Side-chain swaps in a minibinder against Vibrio vulnificus VV1_0503

A methionine at the end of a helix, where the chain runs out into a loop, marks the target site examined here. The target is the response regulatory domain of VV1_0503, an uncharacterized protein from Vibrio vulnificus, and the binder is a helical miniprotein of 94 residues. All structures and binding effects described here are computed, and none has been measured.

Target sequence: TALVIDDEPFAREELTDLLSETGDIDVIGDAANAIVGLKKINELKPDVVFLDIQMPQVTGIELLGMMDPDTMPYVVFVTAYDQYAIQAFEDNAFDYLLKPVDPERLRKTVKRLS

Starting binder sequence: SRERRKTMIKIVLMVMDDVEKAKFSKEELEDALSKYKKLAKEPGLEEAANNEVLKMLKNKDPEYKEEIPKLTPAEIAMVVNFVVATIMLALANQ

The two are predicted to dock like this:
Amino acid sequence: TALVIDDEPFAREELTDLLSETGDIDVIGDAANAIVGLKKINELKPDVVFLDIQMPQVTGIELLGMMDPDTMPYVVFVTAYDQYAIQAFEDNAFDYLLKPVDPERLRKTVKRLS
Amino acid sequence: SRERRKTMIKIVLMVMDDVEKAKFSKEELEDALSKYKKLAKEPGLEEAANNEVLKMLKNKDPEYKEEIPKLTPAEIAMVVNFVVATIMLALANQ
Repeated sequence: TALVIDDEPFAREELTDLLSETGDIDVIGDAANAIVGLKKINELKPDVVFLDIQMPQVTGIELLGMMDPDTMPYVVFVTAYDQYAIQAFEDNAFDYLLKPVDPERLRKTVKRLS
Repeated sequence: SRERRKTMIKIVLMVMDDVEKAKFSKEELEDALSKYKKLAKEPGLEEAANNEVLKMLKNKDPEYKEEIPKLTPAEIAMVVNFVVATIMLALANQ
């Protein structure tokens, strides 16, 4: 199961559609900000979170730091900026995707989650 | 540090729940926002921030008697930042 967290509604919808096309991942919710995202992570307990880095007030990197390391989902960052790639490895993210999300690149990430 | 991170998450989730359930007035939310923004700006206010976190717990459960372990300055900053974000989103929804 997957949760999509991104402050841009079209980006959330596009990623949800792409994930549905893979057939391997069930998107069970979404959130427009890190606050709602944290709440849904704890309520829905998804296997993976696709997480935008640049969100108002609380960034995706900051949200990753608030997750319980014993129960946290896999985190895949989705962002327009590739300079965060080194940061993602140091923060123990599972993968890092650039916007606009390439469907083939997404399929590779989903296959690694399987 | 894992025990402290679990404490941070518990506090943040309690604050989010309290804000949603209490249906605070706009004026009350603005007062809280000003207070927590001050704590976030001032290095060296770690004890005051920890005391505010304890007050949040006691507000939800007035008979709460357990002491929460002291958080590090970095942990307090993360909690305060998340509290500020929660209040700002609540104001935006009013």

Each mutant is made from the running best and compared with it. Swaps are always in the binder.

1. What does I to T at position 9, in helix 1, do? Result: Predicted affinity is higher, and this mutant becomes the running best. The starting design cannot be placed reliably on the target, whereas T9 hydrogen-bonds to the backbone of target M66 and D68 and rests against D68. Threonine keeps isoleucine's branched shape but is smaller and carries a hydroxyl, which probably suits the exposed backbone where the target helix ends.

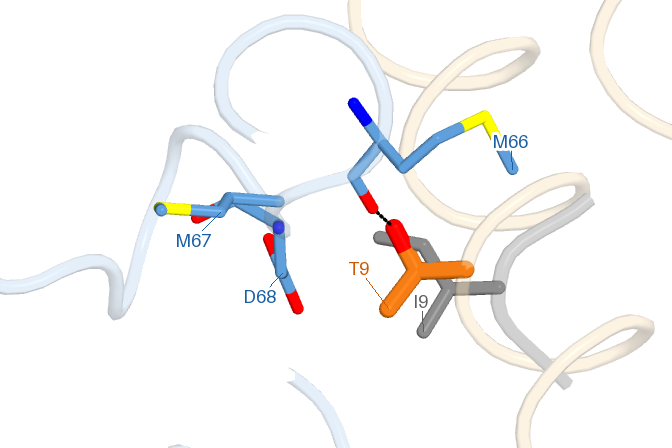
I to T at position 9 beside target M66, M67 and D68, with the old side chain in gray, the new one in orange and target residues in blue. Dashes in these pictures mark polar contacts in a single prediction; the text goes by what most predictions agree on, which may be fewer bonds.

2. What happens with A to L at position 85 and T to I at position 86? Result: The mutant comes out behind in the prediction. In the running best, both helix 5 residues lie against target I35, and A85 also touches target Q57. With the larger pair there is no dependable docked structure, which may reflect crowding.

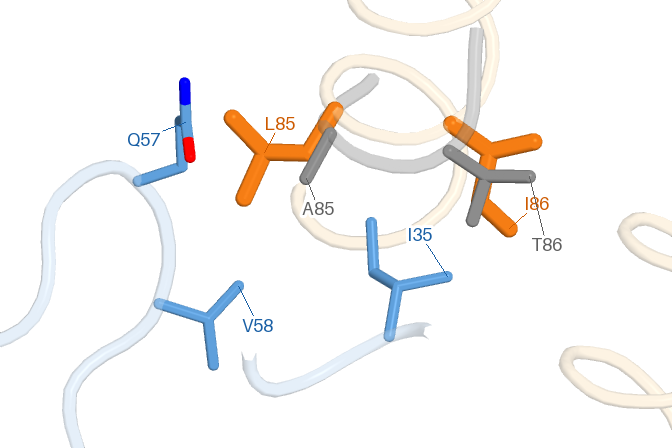
A to L at position 85 and T to I at position 86, near target I35, Q57 and V58.

3. How does the binder fare with R to K at position 2, L to I at 13, M to R at 16 and L to H at 89? Result: It is expected to be a much weaker binder, and its placement becomes uncertain. Previously, R2 paired with target D70, L13 met target L38 and N42, and M16 and L89 both covered target I35. Charged or polar groups beside that nonpolar residue are a plausible cause, though no swap is tested alone.

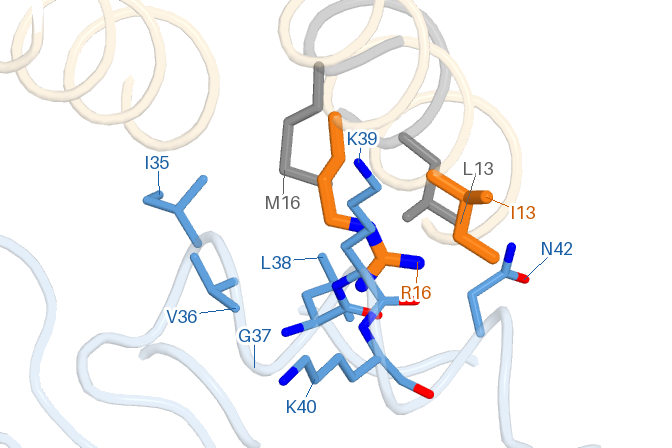
M to R at position 16 and L to I at position 13, overlaid on the earlier design's pose near target I35, L38, K39 and N42.

4. What about R to G at position 2, L to R at 13, E to L at 20 and L to M at 89? Result: Predicted affinity is far lower, and no reliable complex emerges. Glycine and leucine cannot form the salt bridges that R2 made with target D70 and E20 with target K39. Arginine also brings a charge to where L13 lay on target L38, while methionine alters a contact with target I35. Any of these could contribute.

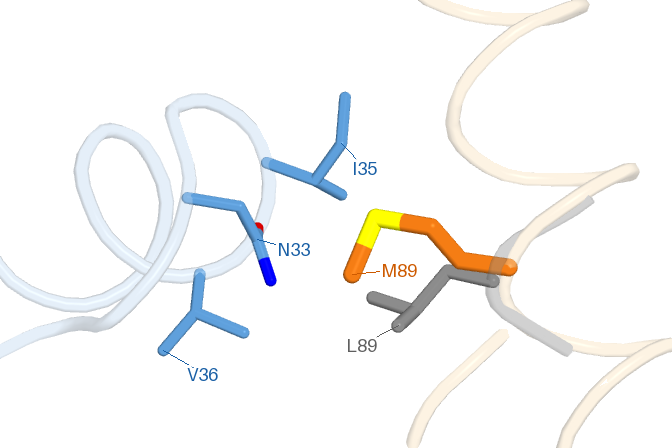
L to M at position 89, overlaid on the earlier design's pose beside target N33, I35 and V36.

5. What does A to L at position 85 do by itself? Result: The swap is predicted to be very harmful. Alanine's methyl group sat against target I35 and Q57, and leucine alone is enough to leave the binding mode unresolved. Helix 5 probably approaches the target too closely here to take a larger side chain comfortably.

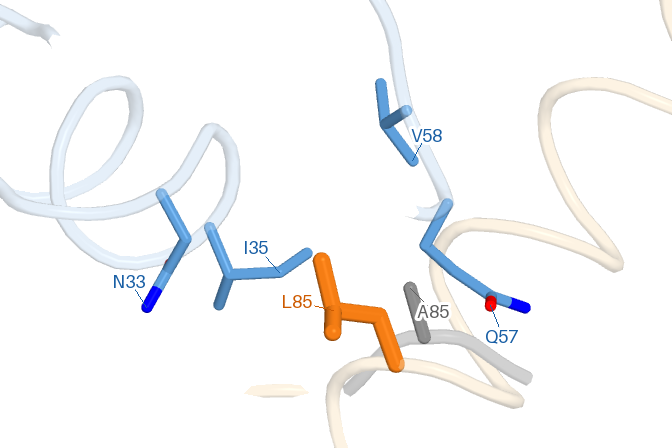
A to L at position 85, with target N33, I35, Q57 and V58.

6. How do T to V at position 9, M to I at 16 and F to H at 82 work together? Result: This mutant falls far behind in the prediction, with no trustworthy fit to the target. Valine lacks the hydroxyl that bonded T9 to the target backbone, and isoleucine reshapes a contact with target I35 and L38. F82 sat among target I35, L38, V58 and M66, a greasy pocket that may be a poor home for the more polar histidine.

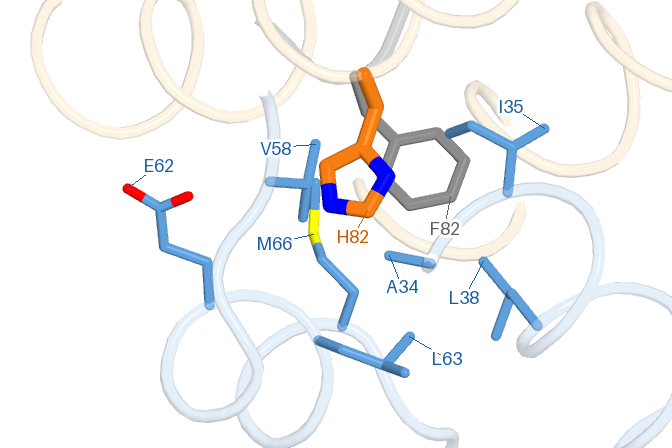
F to H at position 82, among target I35, L38, V58 and M66.

7. Does T to V at position 86 matter? Result: The swap is predicted to be harmless but brings no clear gain, so T86 stays. Both side chains touch target I35. They are nearly the same shape, which suggests that the hydroxyl adds little at this position.

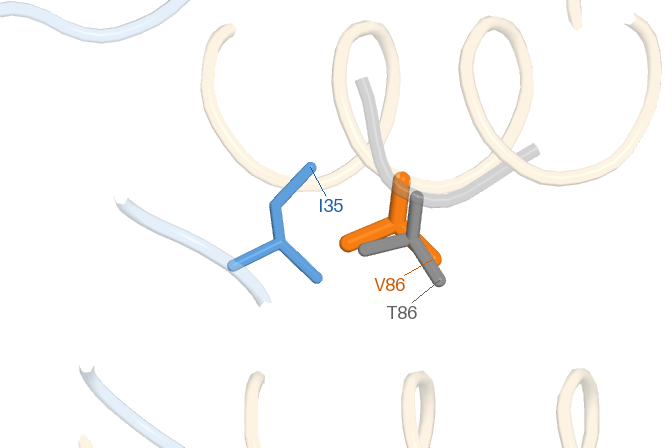
T to V at position 86, next to target I35.

8. What follows from M to I at position 16 and N to K at position 81? Result: The mutant is expected to be a stronger binder, and both swaps enter the running best. Residue 16 stays on target I35 but trades target L38 for K39. On helix 5, a hydrogen bond from N81 to the backbone of target Q57 gives way to a salt bridge from K81 to target E62. F82 gains contact with target E62 and L63, while T9 loses its bond to target D68 and M78 leaves target G65. The new charge pair may help, but its share cannot be separated.

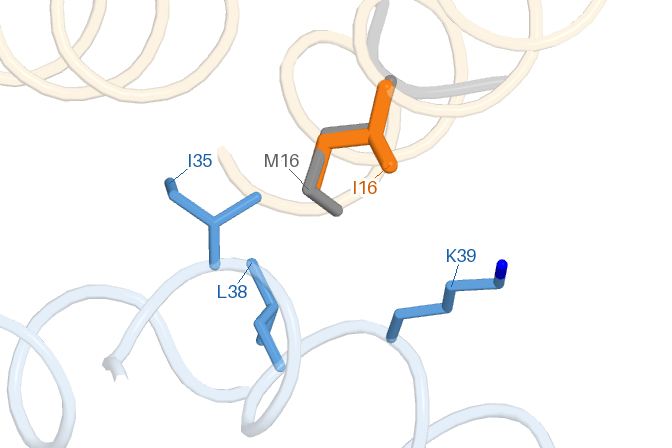
M to I at position 16, with target I35, L38 and K39.

9. What is the effect of T to V at position 9, I to M at 16 and A to G at 22? Result: The mutant comes out ahead in the prediction and takes over as the running best. V9 gives up the hydrogen bond to target M66 and instead nestles against target M66 and M67. M16 returns to target I35 and L38, and loop residue 22 has no lasting contact in either form. R5, K6 and V12 lose their respective contacts with target L64, P69 and L38, so the interface does not readily explain the gain.

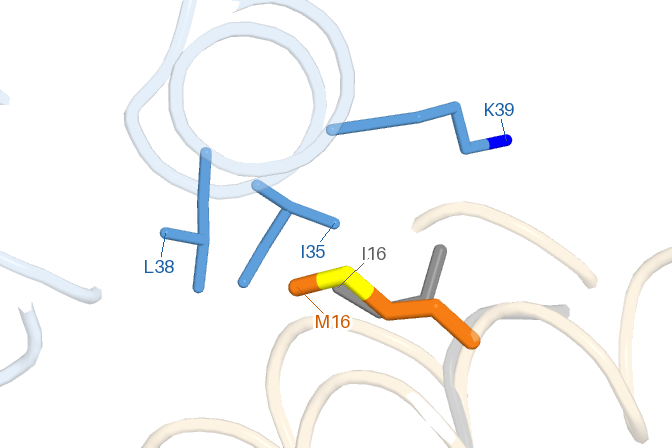
I to M at position 16, with target I35, L38 and K39.

10. What comes of R to K at position 2, R to Y at 5, V to Y at 12 and L to Y at 13? Result: Predicted affinity is much lower, and the binder has no well-defined position. R2 had paired with target D70, and R5 had hydrogen-bonded to the backbone of target G65 and M67. V12 lay on target M66, and L13 on target L38 and N42. Bulky rings may overfill this face of helix 1, and tyrosine is unlikely to reproduce arginine's bonds.

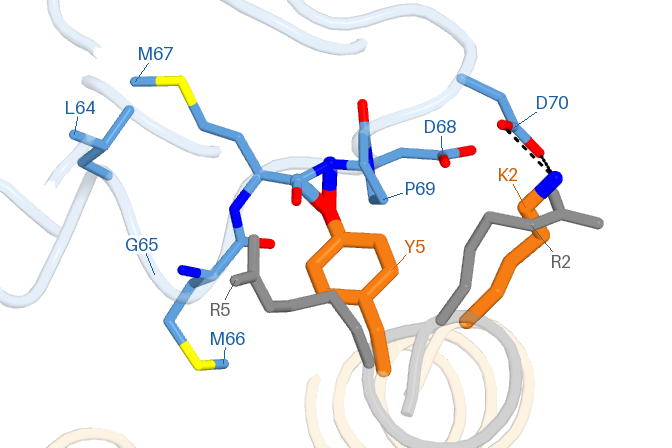
R to Y at position 5 and R to K at position 2, along target L64 through D70.

11. How does F to I at position 82 perform? Result: This single swap is predicted to be very harmful. Phenylalanine reached target I35, L38, V58, E62, L63 and M66, of which isoleucine retains only V58 and M66. New contacts from R5 to target L64 and from A85 to target Q57 do not compensate. Being hydrophobic is apparently not enough: the pocket seems to need the ring's reach and breadth.

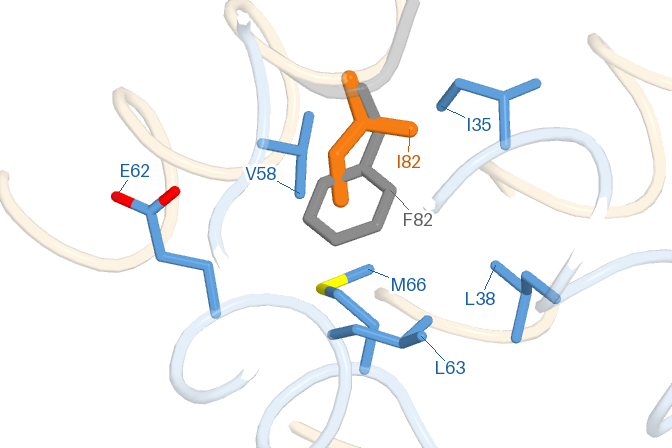
F to I at position 82, among target I35, L38, V58, E62, L63 and M66.

12. What about R to L at position 5 with M to Y at position 8? Result: A much weaker binder is expected, and no convincing docked arrangement is found. Leucine's side chain cannot donate the hydrogen bonds that R5 gave to the backbone of target G65 and M67. Tyrosine also puts a rigid ring where the flexible M8 lay against target M66. Either change could be responsible.

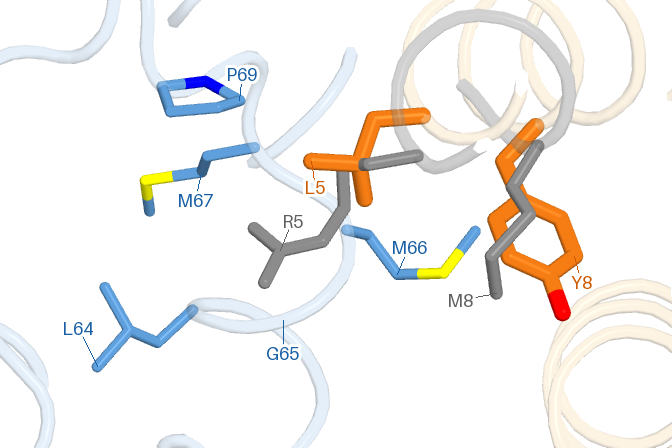
R to L at position 5 and M to Y at position 8, near target G65, M66, M67 and P69.

13. What happens with V to T at position 9, M to I at 16, K to L at 37 and L to K at 45? Result: Predicted affinity is higher, and all four swaps pass into the running best. T9 again bonds to the backbone of target M66, and I16 meets target I35 and K39. R5, K6 and V12 recover their contacts with target L64, P69 and L38. Residue 37, in helix 2, and residue 45, in a loop, have no steady target partner. Since the opposite swaps at 9 and 16 were part of a gain in mutant 9, the benefit may come from within the binder's fold, but the contacts cannot settle this.

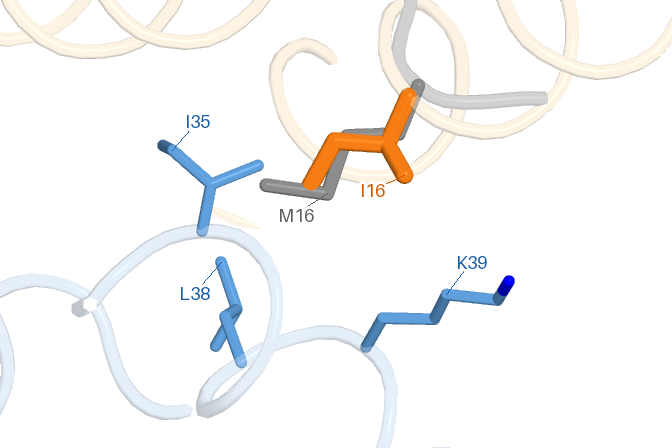
M to I at position 16, beside target I35, L38 and K39.

14. How does the design respond to R to A at position 5 and I to T at position 16? Result: It comes out far behind in the prediction. A5 still touches target P69 but loses arginine's bonds to the backbone of target L64, G65 and M67. T16 only grazes target I35 and no longer reaches target K39. K6, V12 and F82 also shed contacts, although T9 and A85 gain some. Shortening both side chains probably loosens helix 1 along its length.

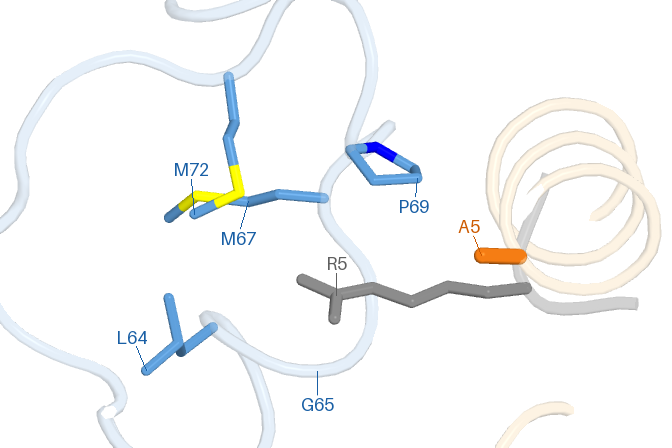
R to A at position 5, with target L64, G65, M67 and P69.

15. What do R to N at position 2, L to K at 13 and F to G at 82 do? Result: Together they are predicted to be very harmful, and the complex cannot be modelled with confidence. Glycine leaves nothing to fill the target pocket that held F82, a likely cause given mutant 11. Losing the charge that paired with target D70 and placing lysine by target L38 may add to the cost.

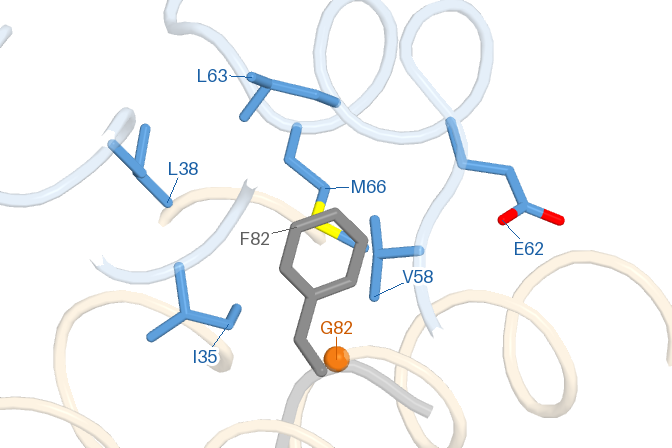
F to G at position 82, among target I35, L38, V58 and M66.

16. What of K to Y at position 6, V to S at 12, L to W at 13 and A to L at 85? Result: Predicted affinity is far lower. Y6 loses lysine's salt bridge to target D70, and S12 merely brushes target M66, where valine lay against both it and target L38. The larger residues add contacts, W13 with target K39 and L85 with target Q57 and V58, but T86 comes away from target I35. Extra contacts need not mean a better fit, and leucine at 85 was already unfavorable alone.

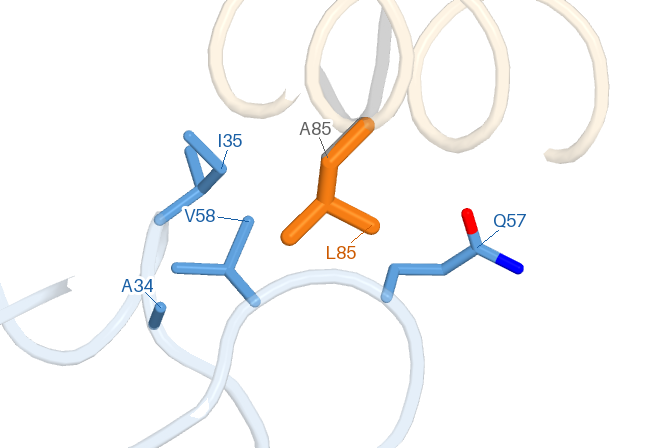
A to L at position 85, near target A34, I35, Q57 and V58.

17. How do K to N at position 6 and I to W at position 16 fare? Result: The mutant is expected to be a far weaker binder. The shorter, neutral N6 loses hold of target P69 and D70. W16 keeps target I35 but exchanges target K39 for V36. Although T9, L13 and M78 find new partners, R2 and R5 lose some of theirs, so the large ring or the missing salt bridge may be shifting helix 1.

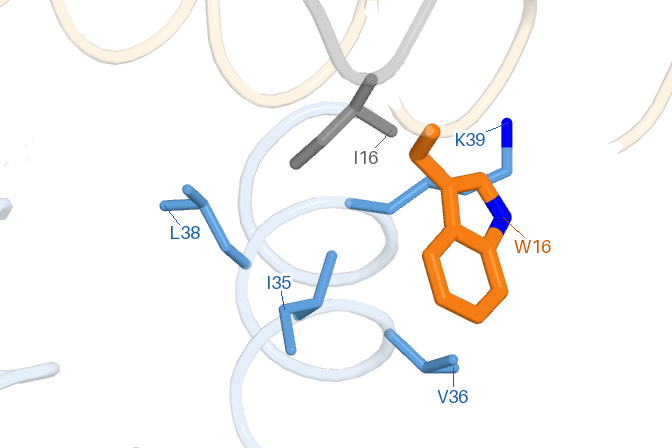
I to W at position 16, with target I35, V36, L38 and K39.

18. What changes with P to K at position 73 and M to F at position 78? Result: Predicted affinity is about the same, and neither swap is kept. Residue 73 makes no persistent contact either way. F78 keeps methionine's contact with target E62 and adds target G65 and M66, so this part of helix 5 seems to have room for a ring without clearly rewarding it.

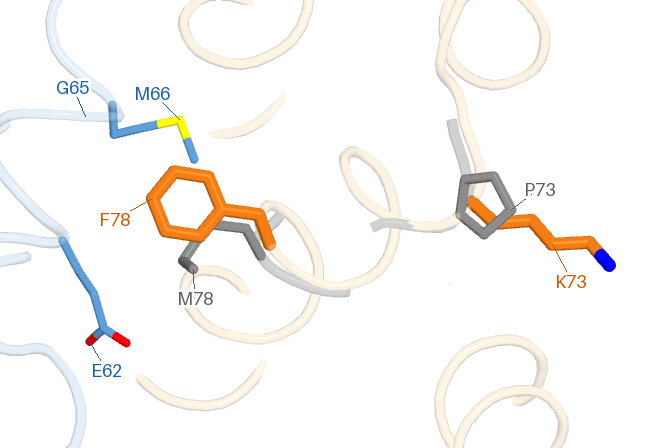
M to F at position 78 and P to K at position 73, with target E62, G65 and M66.

The best design overall is mutant 13, which comes out far ahead of the start in the prediction and has a confidently modelled interface. It carries I to T at position 9, M to I at 16, A to G at 22, K to L at 37, L to K at 45 and N to K at 81.

Final binder sequence: SRERRKTMTKIVLMVIDDVEKGKFSKEELEDALSKYLKLAKEPGKEEAANNEVLKMLKNKDPEYKEEIPKLTPAEIAMVVKFVVATIMLALANQ

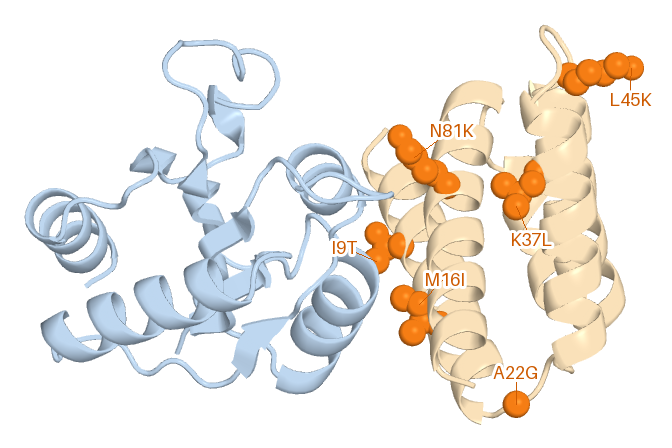
The whole final complex, with the target in pale blue, the binder in pale orange and side chains that differ from the start as orange spheres.

What does this target want from a binder? The predictions favor a nonpolar face, formed by binder helices 1 and 5, that covers target I35, L38 and M66. The clearest preferences are phenylalanine at position 82, to span the pocket, and a small residue such as alanine at 85. Binder M8, V12, L13 and L89 surround these, along with isoleucine or methionine at 16 and threonine or valine at 86.

At the rim, the predictions favor hydrogen-bond donors for the target backbone from L64 to M67, supplied by binder R5 and T9. Position 9 does better with threonine than with isoleucine, though valine also appears in an improved mutant. The favored design matches charges too, with binder R2 and K6 at target D70, binder E20 at target K39 and binder K81 at target E62. The evidence for these pairs and for R5 comes only from combined swaps.

The predictions argue against shrinking binder F82 or enlarging A85. Less directly, they also argue against removing the basic residues early in helix 1, or putting polar side chains or bulky rings at positions 12, 13 and 16.